# Side-chain replacements in a minibinder against cellular retinoic acid-binding protein 1

The target was cellular retinoic acid-binding protein 1.

Target sequence: MVDQFIGTWKMTSSENFDEYMKAIGVGFATRQMGNMAKPNLLFSVDDGVISMKSQTAFKTVEIKFKLNEQFDETTADDRKTKTLITFENGKLVQKQMWDGKTTTLEREIQDGKLIAKCIMDDVVAVRTYEKEA

Starting binder sequence: NPHYELLELLFEEARENPDDEDFQDDFRGVFPLLKKRGNRLYERYSGSEEDEEMRDLALRFRRLIERVDEYFRSR

Structure prediction before any mutation:
């Protein structure tokens, strides 16, 4: 169930994220902003609607969605995507589709930490978050 | 300050790579966000007697913004 994600999460590590940003087409200047960002993730659920908010010194981005229902998303790097989020095998799986491309972000809880994998083709970035509340 | 640090990094990169038009365009797109934050800091702290560190940052940030504005105008 998605209840395990509810709360506030602080990023504690990030691996290979610059390569992921390159793979999805983010330019150098914007990637430096992404590399310096230290997001907090805020998850909540209200009446079956999931809210996922990412807060950094540079930007705050929020999406609201229901599982298994495609929606339009504007990403932190300004892509306009068709996005589908599902819950599969204990993972929250977000697929973003734009310009004939697809990227997948998988989130799961391991040992009380939120592990986010960002996948584009054969490029995988891993970002780890610890719960604050 | 992460906004100031990012602007410094990007401006140095821009001057080292004047012919990389993809970078110049990307930097030009990012700059307004950084300029807005620097101007906000200046408004809040430029006259501060209580927080000398933030005043000095605000003044340096404003000067850096002015240099970057001139850089883009001179291109």
């Amino acid at each position: 169930m998605v209840d395990q994600f509810i709360g506030t999460w602080k990023m504690t590590s990030s691996e290979n994220f610059d390569e992921y940003m390159k793979a999805i087409g983010v330019g150098f200047a914007t990637r430096q902003m992404g590399n310096m960002a230290k997001p907090n993730l805020l998850f909540s659920v209200d009446d079956g609607v999931i809210s996922m908010k990412s807060q950094t010194a540079f930007k705050t981005v929020e999406i609201k969605f229901k599982l298994n229902e495609q929606f339009d998303e504007t990403t932190a790097d300004d892509r306009k995507t068709k996005t589908l989020i599902t819950f599969e095998n204990g993972k929250l799986v977000q697929k973003q589709m734009w310009d004939g491309k697809t990227t997948t972000l998988e989130r799961e809880i391991q040992d009380g930490k939120l592990i986010a994998k960002c996948i584009m083709d054969d490029v995988v970035a891993v970002r780890t978050y610890e719960k604050e509340a | 300050n992460p906004h100031y640090e990012l602007l410094e990094l990007l401006f140095e990169e821009a001057r080292e790579n004047p012919d990389d038009e993809d970078f110049q365009d990307d930097f030009r797109g990012v700059f307004p966000l950084l300029k807005k934050r620097g101007n906000r800091l200046y408004e809040r702290y430029s006259g501060s007697e209580e927080d000398e560190e933030m005043r000095d940052l605000a003044l340096r940030f404003r000067r850096l913004i002015e240099r970057v504005d001139e850089y883009f105008r001179s291109r």

All structures were computed models of the complex, and all binding outcomes were predicted from them rather than measured.

## Trial 1: G47R

Binder G47 lay in a loop and made no steady contact with the target. The prediction marked G47R as probably a neutral change. The arginine found no partner on the target either, which likely explained the result, and the starting design remained the current lead.

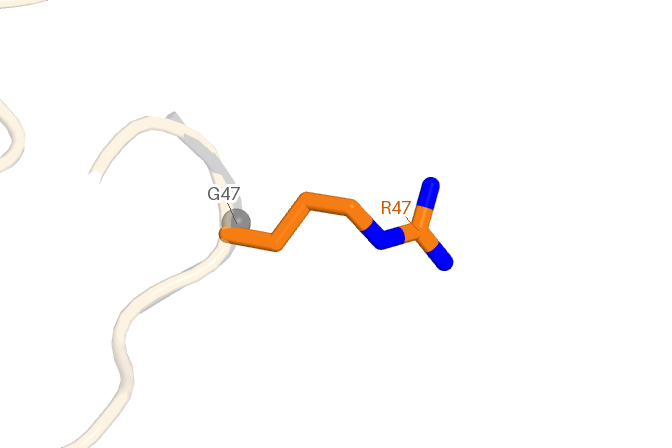
Binder replacement G47R, with the old side chain gray and the new one orange; target residues, blue in close-ups, were too distant to be drawn. Dashes in these pictures mark polar contacts in a single prediction; a bond that most other predictions lack is treated as absent in the text.

## Trial 2: L6H

Binder L6, in helix 1, sat against target Q32, M33, M36 and F58. On this prediction, L6H would make binding much weaker. The variant could not be placed on the target with confidence. A polar imidazole was presumably a poor substitute for leucine among these largely nonpolar side chains.

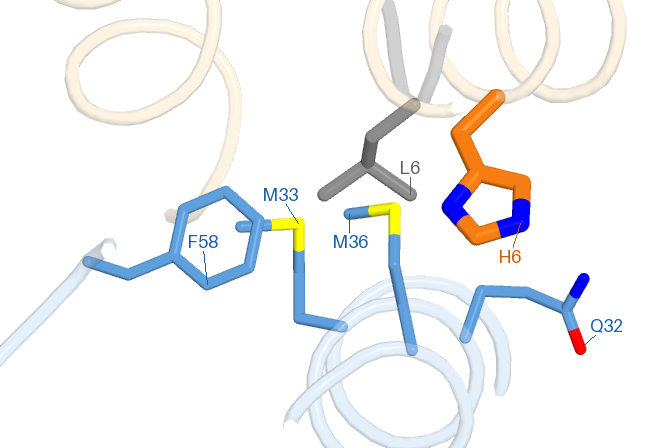
Binder L6H with target Q32, M33, M36 and F58.

## Trial 3: E13D/D26H/F27W/L33F

Binder E13, in helix 1, touched target F28. In helix 2, D26 contacted target G27 and A29 and hydrogen-bonded to the backbone of F28, A29 and T30 and to the T30 side chain. Binder F27 grazed target A29, and L33 met target K59. Relative to the current lead, the variant sharply reduced predicted binding. No reliable pose emerged. Loss of the aspartate's hydrogen bonds was a plausible cause, though no replacement was isolated.

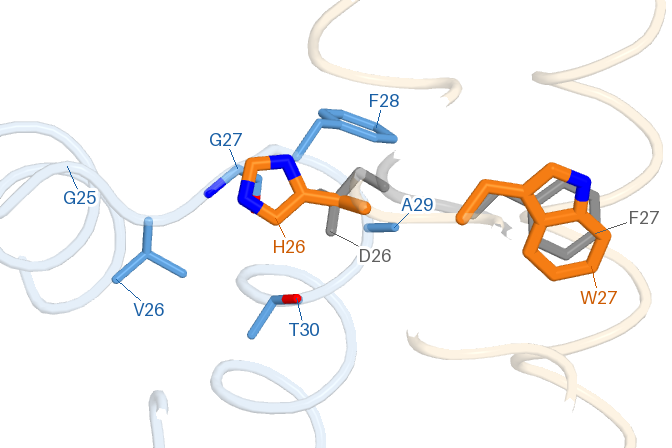
Binder D26H/F27W laid onto the earlier design's pose, with target G25 through T30.

## Trial 4: L6Y

Tyrosine replaced binder L6, the leucine lying among target Q32, M33, M36 and F58. L6Y was computed to be probably a much worse binder. Its position on the target was uncertain. The rigid ring may have been too large for the site, and its hydroxyl costly to bury.

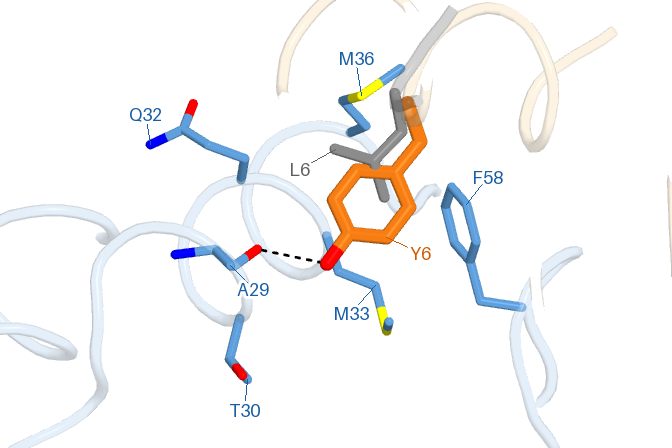
Binder L6Y with target A29, T30, Q32, M33, M36 and F58.

## Trial 5: V30D

Binder V30, in helix 2, rested on target A29. According to the model, V30D would make binding far weaker. No dependable arrangement of the complex was found. A carboxylate facing the alanine methyl group would probably lose water without gaining a partner, and might also repel binder D26 one turn away.

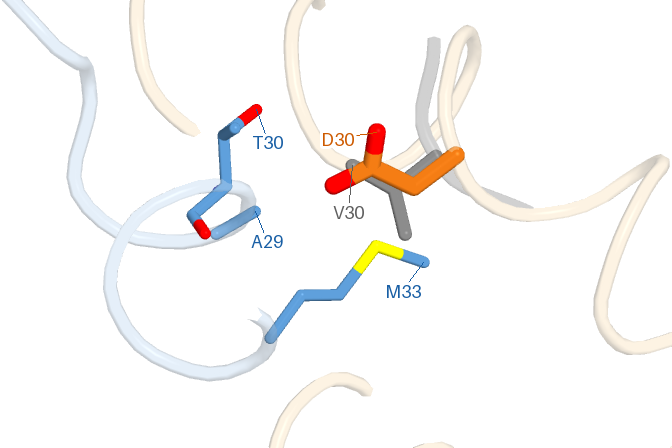
Binder V30D with target A29, T30 and M33.

## Trial 6: P2Q/L6A/F23I/F27Y

In binder helix 1, P2 brushed target M36, A57 and F58, while L6 contacted target Q32, M33, M36 and F58. In helix 2, F23 lay against target F28, and F27 grazed target A29. The predicted effect of the variant was a large reduction in binding. It adopted no clear pose. Shrinking binder L6 and F23 may have removed needed nonpolar surface, but the individual effects could not be separated.

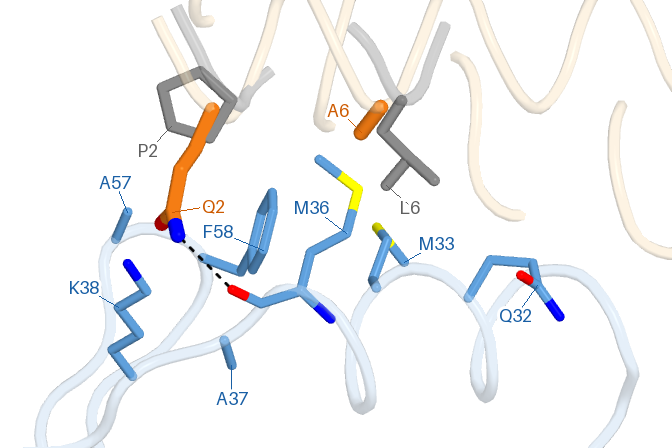
Binder P2Q/L6A with nearby target residues, including Q32, M33, M36, A57 and F58.

## Trial 7: E13A

Binder E13, in helix 1, leaned on target F28. The model classed E13A as probably neutral, and it was not retained. Alanine only just reached the target ring, suggesting that neither the glutamate's charge nor its fuller contact contributed much.

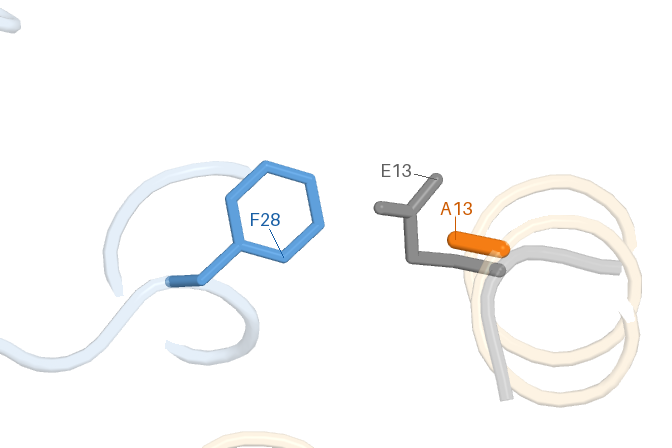
Binder E13A with target F28.

## Trial 8: L34H

Binder L34, in helix 2, made only glancing contact with target F58. On this prediction, L34H would weaken binding greatly. The histidine lay more fully against target F58, and binder L33 gained contact with target M33, but binder V30 lost its contact with target A29. The polar ring may have disturbed the seating of helix 2, although the contacts did not clearly explain so large a loss.

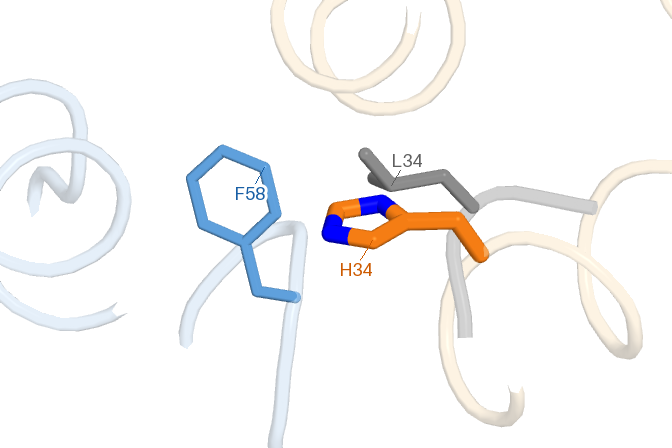
Binder L34H with target F58.

## Trial 9: L6F

Phenylalanine replaced binder L6 at its site beside target Q32, M33, M36 and F58. Compared with the current lead, L6F greatly reduced modelled binding. The variant had no trustworthy pose. Because phenylalanine is nonpolar, hydrophobicity alone appeared insufficient. Together with L6H and L6Y, the result suggested that the site suited a flexible aliphatic side chain better than a flat ring.

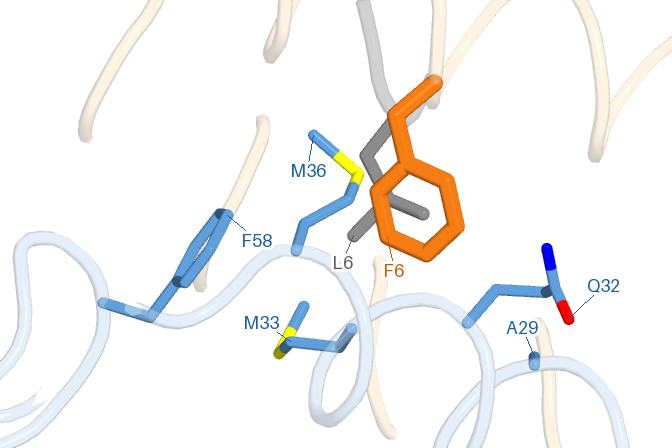
Binder L6F with target A29, Q32, M33, M36 and F58.

## Trial 10: L33I

Binder L33, in helix 2, contacted target K59. The prediction marked L33I as probably a better binder, and it became the current lead. Isoleucine contacted target M33 and F58 instead of the lysine, and binder L10 gained contact with target F28. Branching closer to the backbone apparently directed the same nonpolar volume toward a more hydrophobic surface.

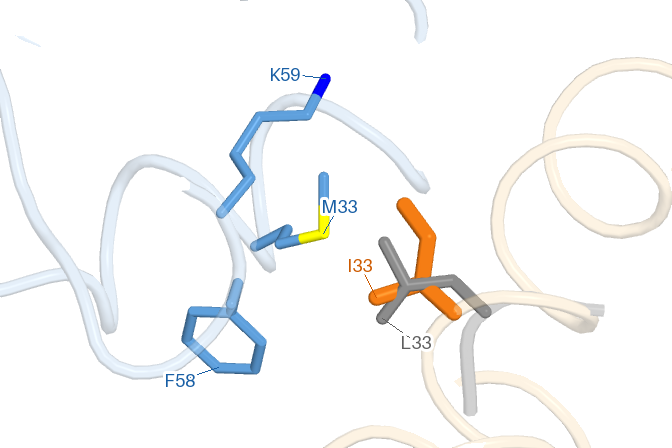
Binder L33I with target M33, F58 and K59.

## Trial 11: E5D/D26I/I33E/L34T

Binder E5, in helix 1, had no steady target contact. In helix 2, D26 hydrogen-bonded to target F28, A29 and T30, I33 touched target M33 and F58, and L34 now rested on target F58. These replacements were predicted to make binding much weaker. The complex could not be modelled with confidence. Removing the aspartate's hydrogen bonds while making nonpolar contacts polar probably harmed both parts of the interface.

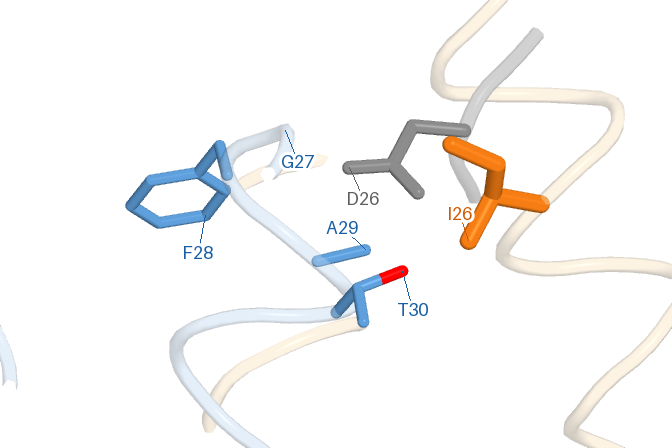
Binder D26I with target G27, F28, A29 and T30.

## Trial 12: E5D/E13Q/D26L/F27Y

In the current lead, E5 had no lasting target contact, E13 skimmed target F28, and F27 skimmed target A29. Binder D26 held its hydrogen bonds to target F28, A29 and T30. What the variant did to computed binding was reduce it severely. No well-defined pose resulted. Leucine resembles aspartate in shape, but its side chain cannot accept hydrogen bonds, which offered a likely explanation without excluding the other replacements.

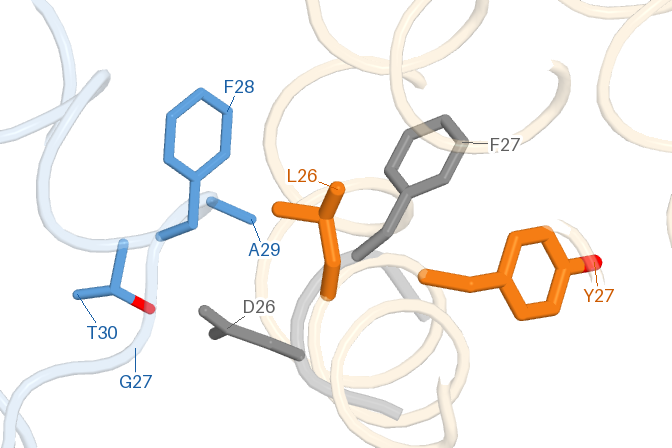
Binder D26L/F27Y laid onto the earlier design's pose, with target G27, F28, A29 and T30.

## Trial 13: H3V/R15L/E49T/F61L

Binder H3, in helix 1, touched target F58. Binder R15 in helix 1, E49 in a loop and F61 in helix 3 had no steady target contacts. The variant was predicted to be probably a much better binder, and it became the current lead.

V3 kept the contact with target F58, while L15, T49 and L61 stayed off the interface. Binder P2 gained contacts with target A57 and F58, and binder R37 gained a hydrogen bond to the target F58 backbone, though binder L10 lost target F28. The smaller valine may have let the target loop settle closer, or the other replacements may have adjusted the binder's fold. None could be credited alone.

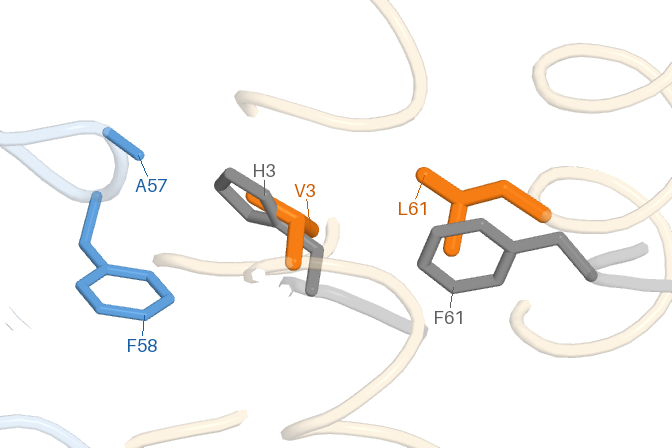
Binder H3V/F61L with target A57 and F58.

## Trial 14: E13W/D26T/V30W/L34V

Binder E13, in helix 1, contacted target F28. In helix 2, D26 hydrogen-bonded to target F28, A29 and T30, V30 lay against target A29 and T30, and L34 met target F58. On this prediction, the replacements would make binding far weaker. The binder's placement was unresolved. Tryptophan may have crowded the space valine had filled, and threonine probably could not reproduce the carboxylate's bonds, but neither effect was tested alone.

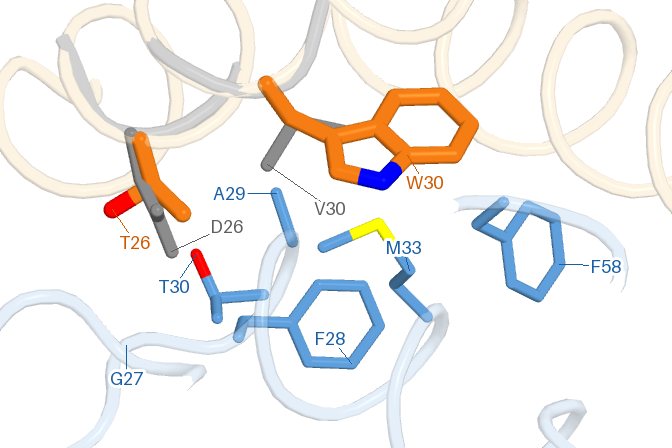
Binder D26T/V30W laid onto the earlier design's pose, with target G27 through T30, M33 and F58.

## Trial 15: D26E/I33F/L34A/R37M

All these positions lay in binder helix 2. D26 hydrogen-bonded to target F28, A29 and T30, I33 contacted target M33 and F58, and L34 touched target F58. Binder R37 also touched target F58 and bonded to the backbone of A57 and F58. Relative to the current lead, the variant greatly reduced predicted binding.

The pose shifted. Binder E26 kept hydrogen bonds only to target T30, and M37 touched target F58 without the backbone bonds. Binder F33 met target F58 and K59, while binder A34 and V30 reached target M33. In helix 1, P2 and V3 left the target loop, and V3 and L7 met target M36. The new contacts apparently did not make up for the lost hydrogen bonds, although each replacement's share was unknown.

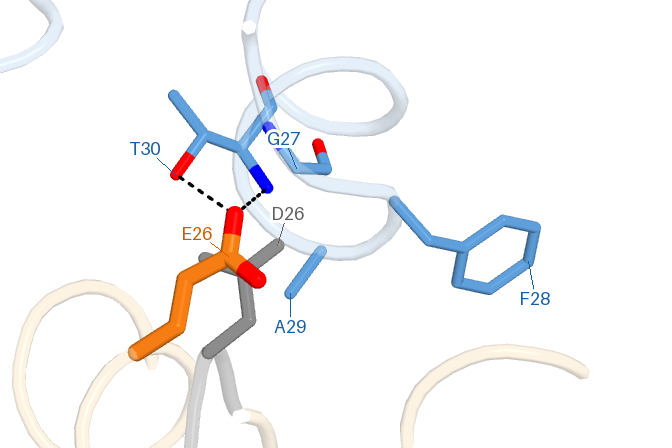
Binder D26E with target G27, F28, A29 and T30.

## Trial 16: I33R

Binder I33, in helix 2, sat against target M33 and F58. The model classed I33R as probably a much worse binder. Arginine still touched target F58 but lost M33. Its long, charged side chain likely covered this hydrophobic surface less well than the compact isoleucine.

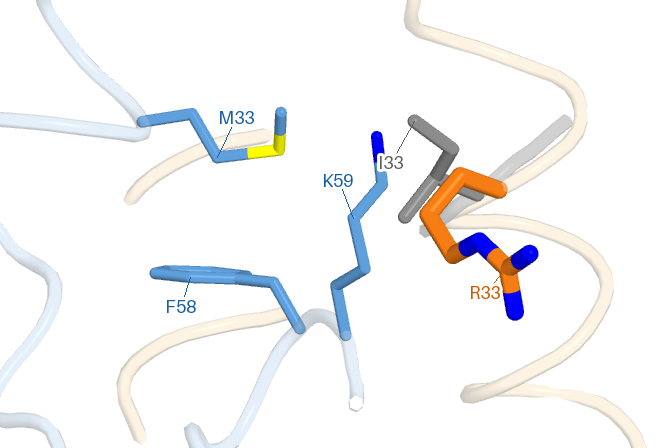
Binder I33R with target M33, F58 and K59.

## Trial 17: E43A

Binder E43, in helix 2, made no steady contact with the target. On this prediction, E43A would leave binding about the same, and the current lead was kept. Alanine also stayed clear of the target, so the lost charge probably mattered little.

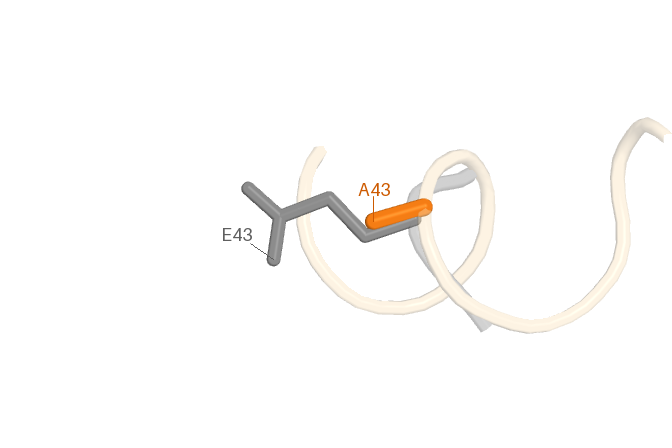
Binder E43A, with no target residue near enough to be drawn.

## Final design: H3V/R15L/L33I/E49T/F61L

The best design arose in trial 13 and combined L33I with H3V/R15L/E49T/F61L. Its interface was modelled with confidence, and it was predicted to bind far better than the starting design.

Final binder sequence: NPVYELLELLFEEALENPDDEDFQDDFRGVFPILKKRGNRLYERYSGSTEDEEMRDLALRLRRLIERVDEYFRSR

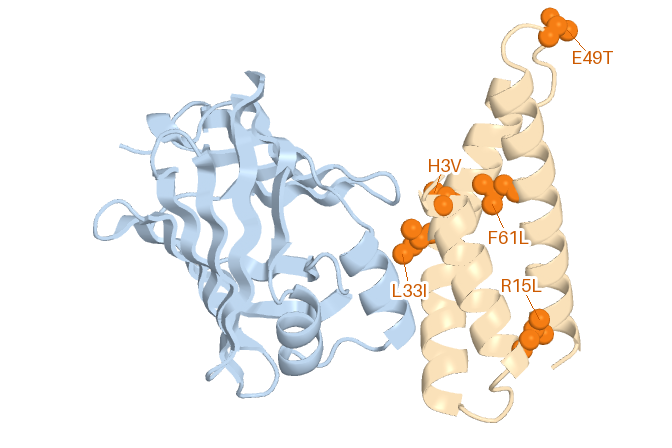
The whole final complex, with the target pale blue, the binder pale orange and side chains differing from the start shown as orange spheres.

## What the predictions favored

The predictions favored aliphatic side chains over the target patch formed by M33, M36 and F58. Leucine was preferred to every ring tried at binder position 6, isoleucine to leucine or arginine at 33, and leucine to histidine at 34. Binder P2 and V3 extended the cover of target F58, while binder L10, F23 and V30 supplied nonpolar contacts around target A29.

Hydrogen bonds flanked this patch. Binder D26 engaged the backbone at the start of the target helix, F28 through T30, where exposed amide groups suit a short carboxylate. Binder R37 bonded to the target loop backbone at A57 and F58, a role suited to a long hydrogen-bond donor. Every variant lacking either was predicted to bind much worse, but each carried other replacements, so their importance remained an inference.

Binder positions 13, 43 and 47 tolerated the single replacements tried, without predicted gain. The models argued against rings at position 6, charged or polar side chains at 30, 33 and 34, and, less directly, giving up the hydrogen bonds of D26 or R37.